Q: A phenylalanine sits midway along an oily helical face of the target, a bacterial DUF2279 domain-containing protein. The design set against it is an 88-residue minibinder.

Target sequence: MDGWFGADKMKHFFLSAFIQSMAYSSARAAGASHDGAFVSATAATVGFGVGREIYDGRVKRAFSYKDLVWDGAGLAAGMVLVNNARR

Starting binder: NHLAFLLDLLGDMVEAVEIVAAADDDPGVSSEELKAAVISNYEKMLSKVESEIKYLEENGDDEDSKDMIEMLELIADFLRLLIKILKN

Folding the sequences together gives this model.
Amino acid sequence: MDGWFGADKMKHFFLSAFIQSMAYSSARAAGASHDGAFVSATAATVGFGVGREIYDGRVKRAFSYKDLVWDGAGLAAGMVLVNNARR
Amino acid sequence: NHLAFLLDLLGDMVEAVEIVAAADDDPGVSSEELKAAVISNYEKMLSKVESEIKYLEENGDDEDSKDMIEMLELIADFLRLLIKILKN
Repeated sequence: MDGWFGADKMKHFFLSAFIQSMAYSSARAAGASHDGAFVSATAATVGFGVGREIYDGRVKRAFSYKDLVWDGAGLAAGMVLVNNARR
Repeated sequence: NHLAFLLDLLGDMVEAVEIVAAADDDPGVSSEELKAAVISNYEKMLSKVESEIKYLEENGDDEDSKDMIEMLELIADFLRLLIKILKN
């Protein structure tokens, strides 16, 4: 049975936070506004998380809605990171 | 352990965002200087990730190490993509 906690869930959390913060930083470095970079990074993070779970469900028969919850938690952490750095 | 490495990497993630924030407040930073600083930070992160993957491949033989390698490879691929994009 798929559990709520473990190394797999930490992976989803960290990757989502990583993608959000790094996609934001890259978009800003490339010249995007804060709002443009934030929306783009959010879209990339959501797309990666959902795409990964679709792949896991179709190819590995390992779909887990709990992984999506941790993806969302990681996204939120990345958003906090970005917003705290702005002050 | 795995947590300690991830916390170190988190610091570099914060640094990347702070580099961008500092450039917003400093009109003396050119577009090219900002890109170079962000690229330098990403290359530092990538080097650390690549070293940790090699270490885990040589020293780890449990499922947690294999899961960590998988995650680190995704991180490395993403960093390589971002560096390529910014250098264009």

What surrounds that phenylalanine?

A: It is the target's F18, flanked by F14, L15 and M22. Charged K11 and R52 lie toward one end of the site, and R28 and A29 toward the other. The binder faces them with three helices. All structures and outcomes here are computed, so real binding may differ.

Q: With the starting binder as the template, what does L74I do in the first round?

A: Computed binding holds steady, and the change is not kept. On binder helix 3, leucine only grazes target L15, F48 and R52. Isoleucine, the same size but branched nearer the backbone, rests against L15 and F48 without a clear benefit.

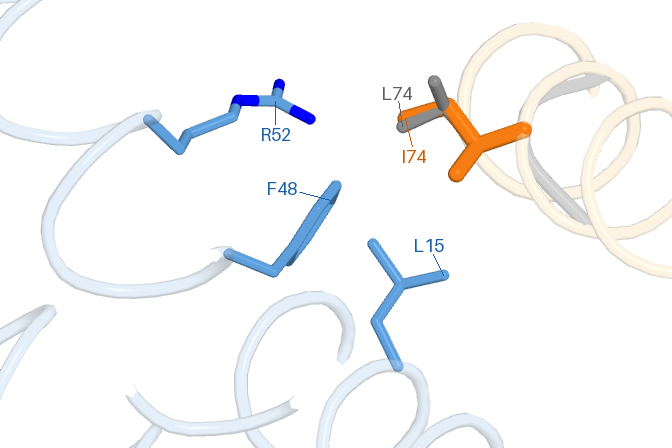
L74I near target L15, F48 and R52, with the old side chain gray, the new one orange and target residues blue. Here and below, any dashes link polar atoms that lie close in one sampled model; the text follows the consensus of the predictions, so the two can differ.

Q: What about L74S with L79M?

A: The pair is predicted to weaken binding and is dropped. Small, polar serine makes no lasting target contact, while position 79, also on helix 3, moves from target F18 to M22. Binder M13 loses target F14 and F18 too. Poorer hydrophobic cover may be the cost, but the two changes can't be separated.

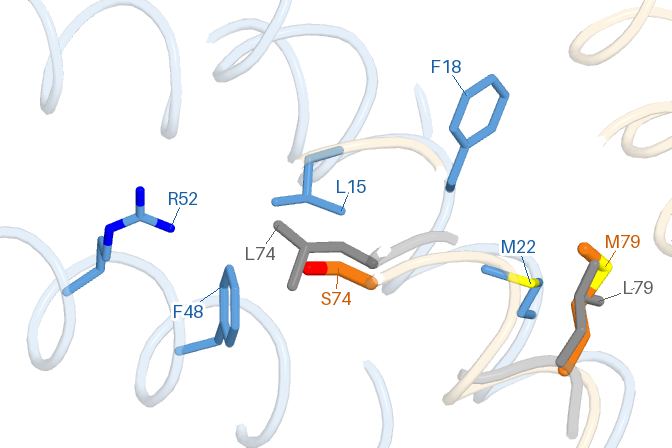
L74S and L79M with target L15, F18, M22 and F48.

Q: And V17L, on helix 1?

A: Computed binding goes up, and L17 joins the template. Valine touches target V82 and A85, whereas the longer leucine settles among S21, Y24, L81 and V82. Its reach probably lets it fill the space between two target helices.

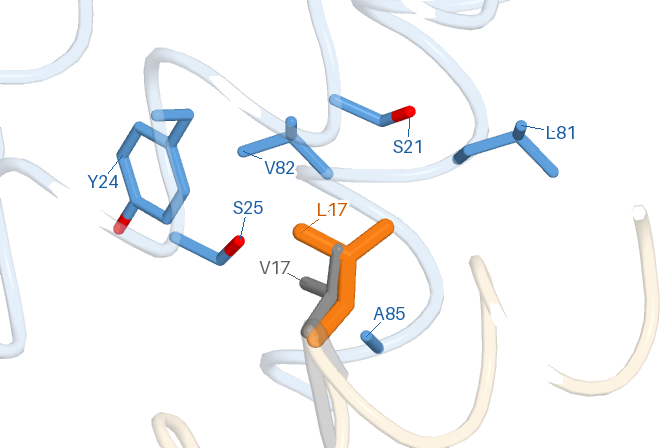
V17L among target S21, Y24, L81, V82 and A85.

Q: How does V38I fare?

A: It leaves predicted binding about level, so valine stays. Either side chain on helix 2 leans against target A29, and the extra carbon finds no new partner.

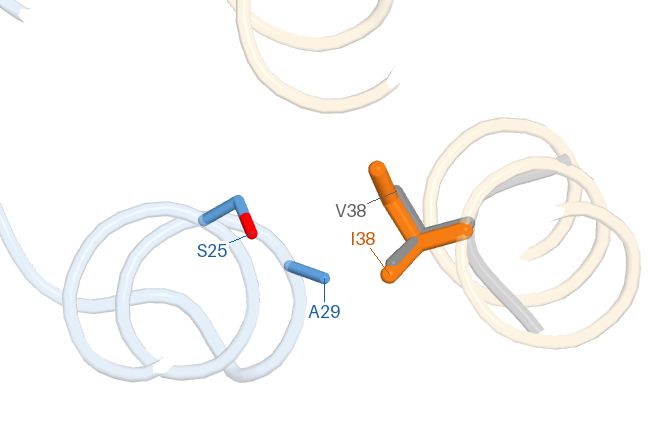
V38I beside target S25 and A29.

Q: What happens with L6N, M13E and L74I together?

A: They are predicted to strengthen binding, and all three enter the template. On helix 1, methionine 13 lies against target F14, F18 and M22. Glutamate instead sits by S21 and M22, hydrogen bonding to S25 and the M22 backbone. N6 still touches target F14, and I74 adds F48 to its L15 contact. The new hydrogen bonds are a plausible reason, though this round isolates no single change.

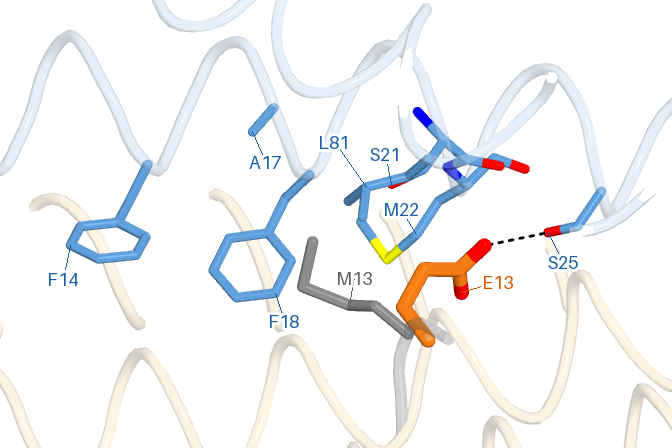
M13E with target F14, F18, S21, M22 and S25.

Q: What does A21L do?

A: Computed binding goes down, so alanine remains. This helix 1 residue only brushes target A85 and R86, while leucine presses on both and on Y24. The added contacts don't explain the loss, though there may be too little room here.

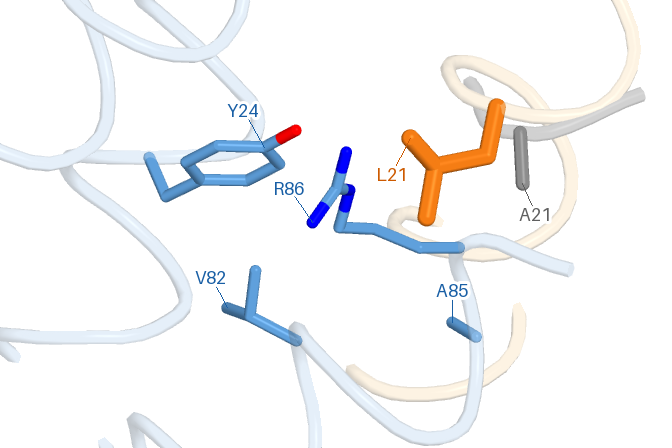
A21L near target Y24, A85 and R86.

Q: And E13A with L17V?

A: This combination is predicted to weaken binding and is set aside. Alanine cannot make glutamate's hydrogen bonds to target S25 and M22. Valine keeps Y24 and V82 but trades S25 and L81 for S21 and A85. The result fits the earlier preference for leucine at 17, leaving the share of E13A uncertain.

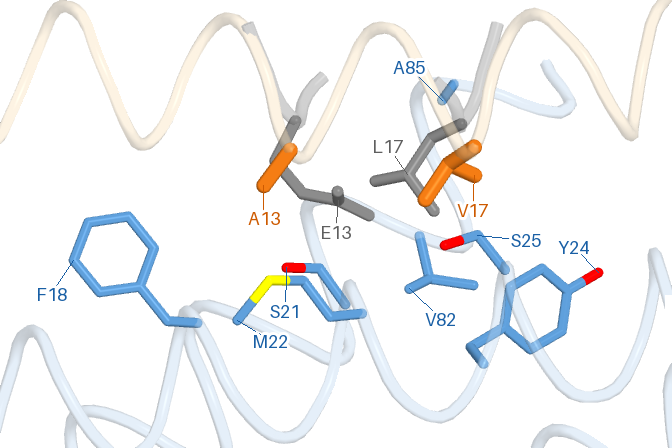
E13A and L17V with target S21, M22, Y24, S25 and V82.

Q: What comes of K35W with I75M?

A: Computed binding drops, and neither is kept. On helix 2, lysine hardly reaches the target, while tryptophan contacts A29 and hydrogen bonds to its backbone. On helix 3, methionine touches target L15 and F18 just as isoleucine does. Binder L9 and L10 both lose target F18, which may outweigh the new bond, but the cause is unclear.

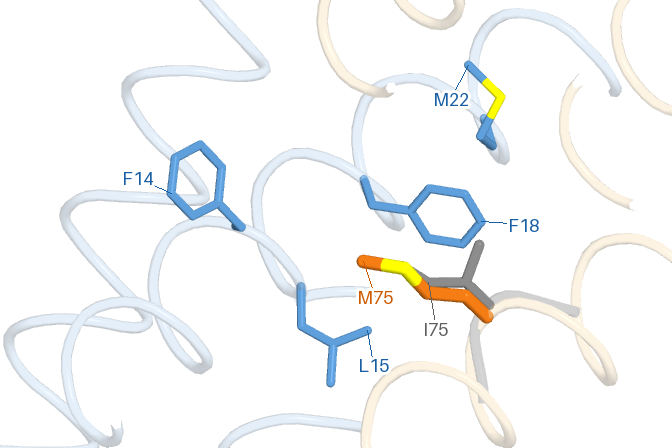
I75M against target F14, L15, F18 and M22.

Q: How about L7M with D67I?

A: Computed binding goes up, and the template takes both. On helix 3, aspartate forms a salt bridge with target K11 but also sits near the negatively charged D8. Isoleucine gives up the bridge, removes that repulsion and lies against A7, D8 and K11. Position 7 on helix 1 touches target F14 either way. The contacts point to D67I, although L7M may contribute.

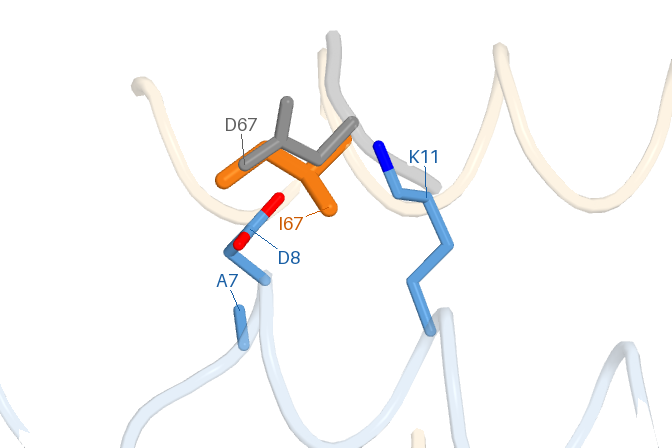
D67I beside target A7, D8 and K11.

Q: What do N6M, I67Y and I75V do as a set?

A: They are predicted to weaken binding, so the template stands. M6 adds target F18 to its F14 contact, but the bulky Y67 loses K11, and the shorter V75 only skims L15 and F18. Binder E70 also loses its salt bridge to target R52. A looser helix 3 is a reasonable guess, with no one change clearly responsible.

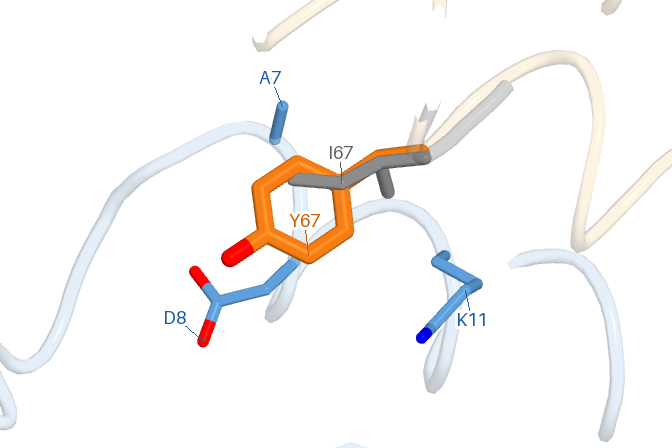
I67Y with target A7, D8 and K11.

Q: Does reversing a charge with E18R matter?

A: Computed binding hardly moves, and glutamate stays. Both side chains sit at the edge of helix 1's contact surface and merely graze target A85, so the charge seems to have little to act on.

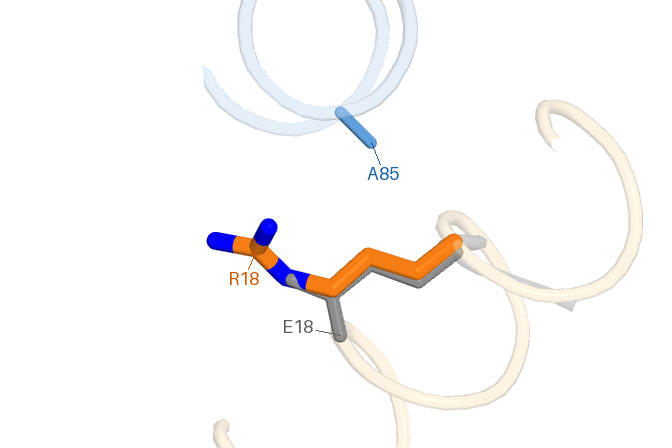
E18R near target A85.

Q: And L10F with I67D?

A: Computed binding falls sharply, and both are discarded. On helix 1, phenylalanine keeps leucine's contacts with target F18 and L81 and adds F14 and A17, while binder V14 loses L81. The restored aspartate has little contact with target A7, D8 or K11. That agrees with a preference for isoleucine at 67, but crowding by the new ring could also contribute.

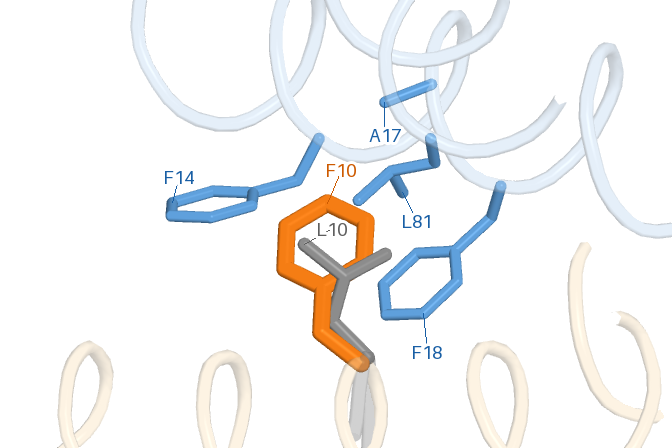
L10F among target F14, A17, F18 and L81.

Q: What is the effect of E70P?

A: It is predicted to weaken binding, so E70 is retained. Glutamate forms salt bridges with target K11 and R52, whereas proline has no stable partner. Proline also lacks the backbone NH that helical hydrogen bonding uses, so both lost charge pairing and a disturbed helix 3 may be involved.

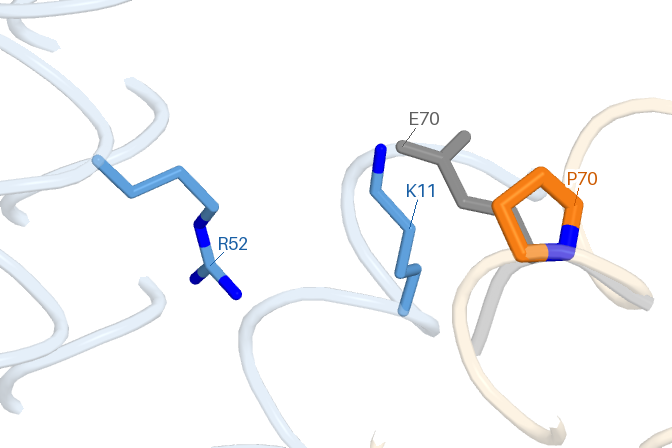
E70P facing target K11 and R52.

Q: What about I74W?

A: Computed binding goes down steeply, and isoleucine stays. Tryptophan keeps target L15 and F48 and reaches I19, but over on helix 1, binder L9 and L10 come away from target F18. The large ring may be wedging the binder into a poorer fit.

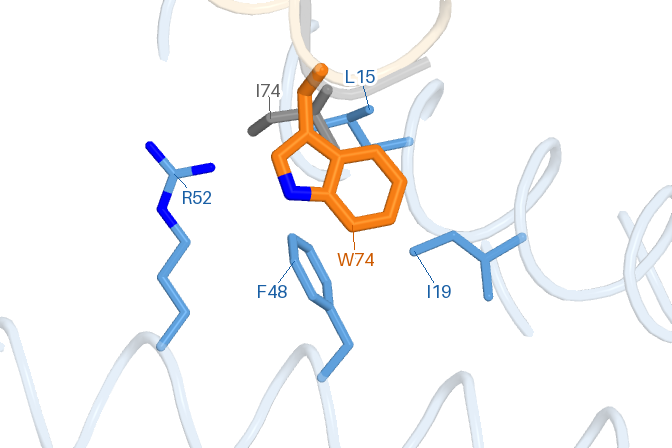
I74W with target L15, I19, F48 and R52.

Q: How do L17S, M71D and L86I fare together?

A: The trio is predicted to weaken binding greatly and is not carried forward. Serine gives up leucine's close fit against target Y24, S25, L81 and V82. On helix 3, D71 gains salt bridges to target K11 and R52 but loses methionine's contact with L15, and I86 exchanges A30 for S26 while keeping A29. The new charge pairs apparently can't offset the lost hydrophobic packing, though each change's share is unknown.

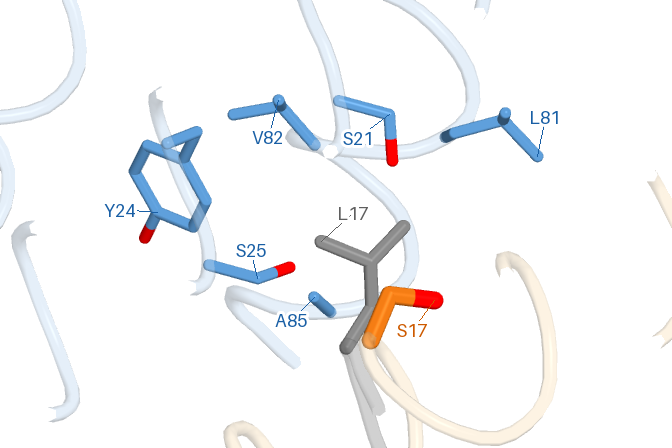
L17S among target S21, Y24, S25, L81 and V82.

Q: And going back with I74L?

A: Predicted binding is much the same, and the template keeps I74. Leucine holds on to target L15 and lets go of F48. As in the first round, the two look interchangeable, suggesting that the earlier gain from three changes owes more to N6, E13 or both.

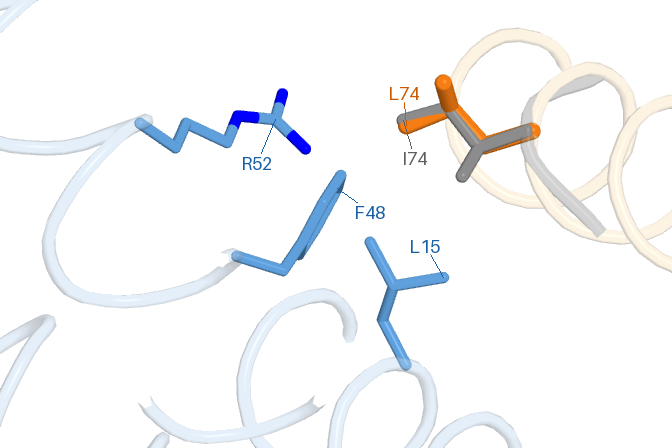
I74L near target L15, F48 and R52.

Q: What does L34F do?

A: Computed binding goes down, leaving leucine in place. On helix 2, leucine touches target A29, and phenylalanine touches R28 as well. Nothing in these contacts accounts for the decline.

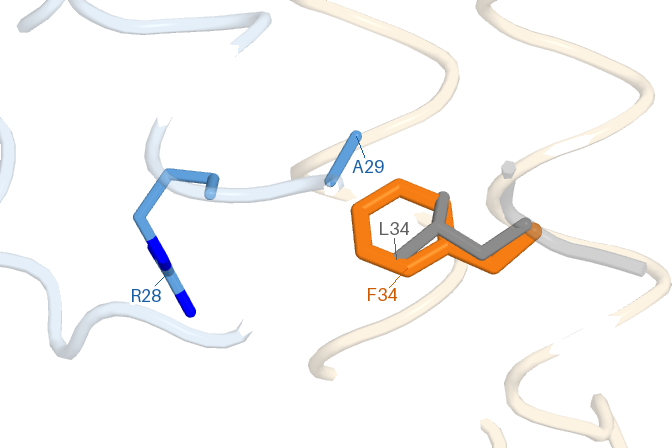
L34F beside target R28 and A29.

Q: And D24Y?

A: It makes little difference to predicted binding and is not adopted. The aspartate on helix 1 forms a salt bridge with target R28. Tyrosine lies along that arginine and hydrogen bonds to its backbone, apparently an even exchange.

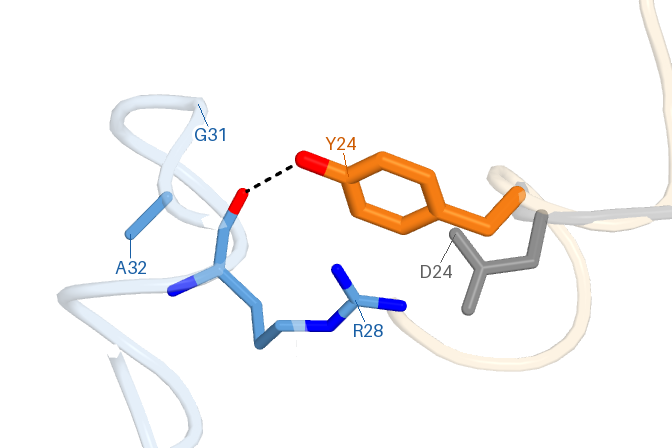
D24Y with target R28, G31 and A32.

Q: What happens with A16V and Y42M?

A: Computed binding stays about where it is, as does the template. On helix 2, tyrosine hydrogen bonds to target S25 and the backbones of M22 and S26. Methionine loses those bonds but lies against M22 and S26, and V16 on helix 1 reaches M22, which alanine does not. The added packing may compensate for the missing bonds.

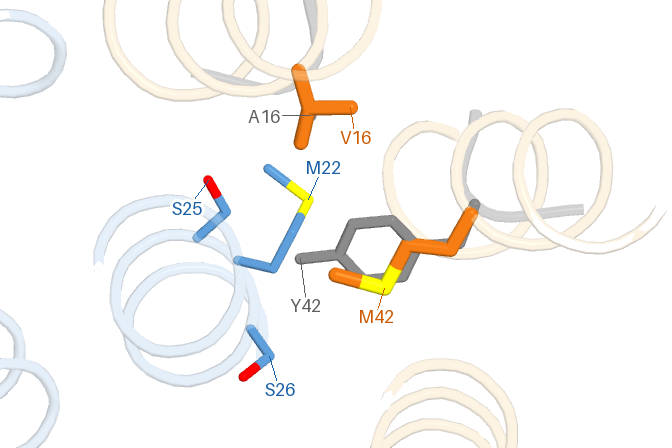
A16V and Y42M with target M22, S25 and S26.

Q: Which design is best overall?

A: The template carrying L6N, L7M, M13E, V17L, D67I and L74I. It is predicted to bind far more strongly than the start, and its interface is modelled with confidence.

Final binder: NHLAFNMDLLGDEVEALEIVAAADDDPGVSSEELKAAVISNYEKMLSKVESEIKYLEENGDDEDSKIMIEMLEIIADFLRLLIKILKN

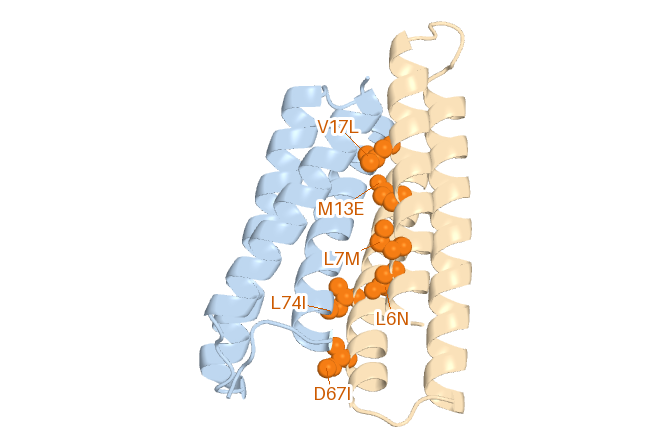
The whole final complex, with the target pale blue, the binder pale orange and side chains that differ from the start as orange spheres.

Q: What does this target want from a binder?

A: The predictions favor well-sized hydrophobic side chains along its oily face. Binder L3, M7, L9 and L10 cover target F14 and F18, while M71, I74, I75, F78, L79 and L82 follow the strip from L15 to M22. L34, V38 and L86 surround target A29. The clearest single gain is leucine at binder 17, between target Y24, L81 and V82. At 74, leucine and isoleucine serve equally.

Polar groups are favored where they have partners, above all binder E70 between target K11 and R52. Binder E13, bonded to target S25 and M22, and I67, replacing an acid beside target D8, are both part of improved designs, though neither is tested alone. Binder 24 accepts aspartate or tyrosine against target R28, and the hydrogen bonds of Y42 appear replaceable, at least alongside V16.

The predictions disfavor proline at binder 70 and extra bulk in the form of L21, F34 or W74, even though those larger residues touch more of the target. With less certainty, since they come in combinations, they also argue against serine at 17 or 74, valine at 75 and aspartate at 67 or 71.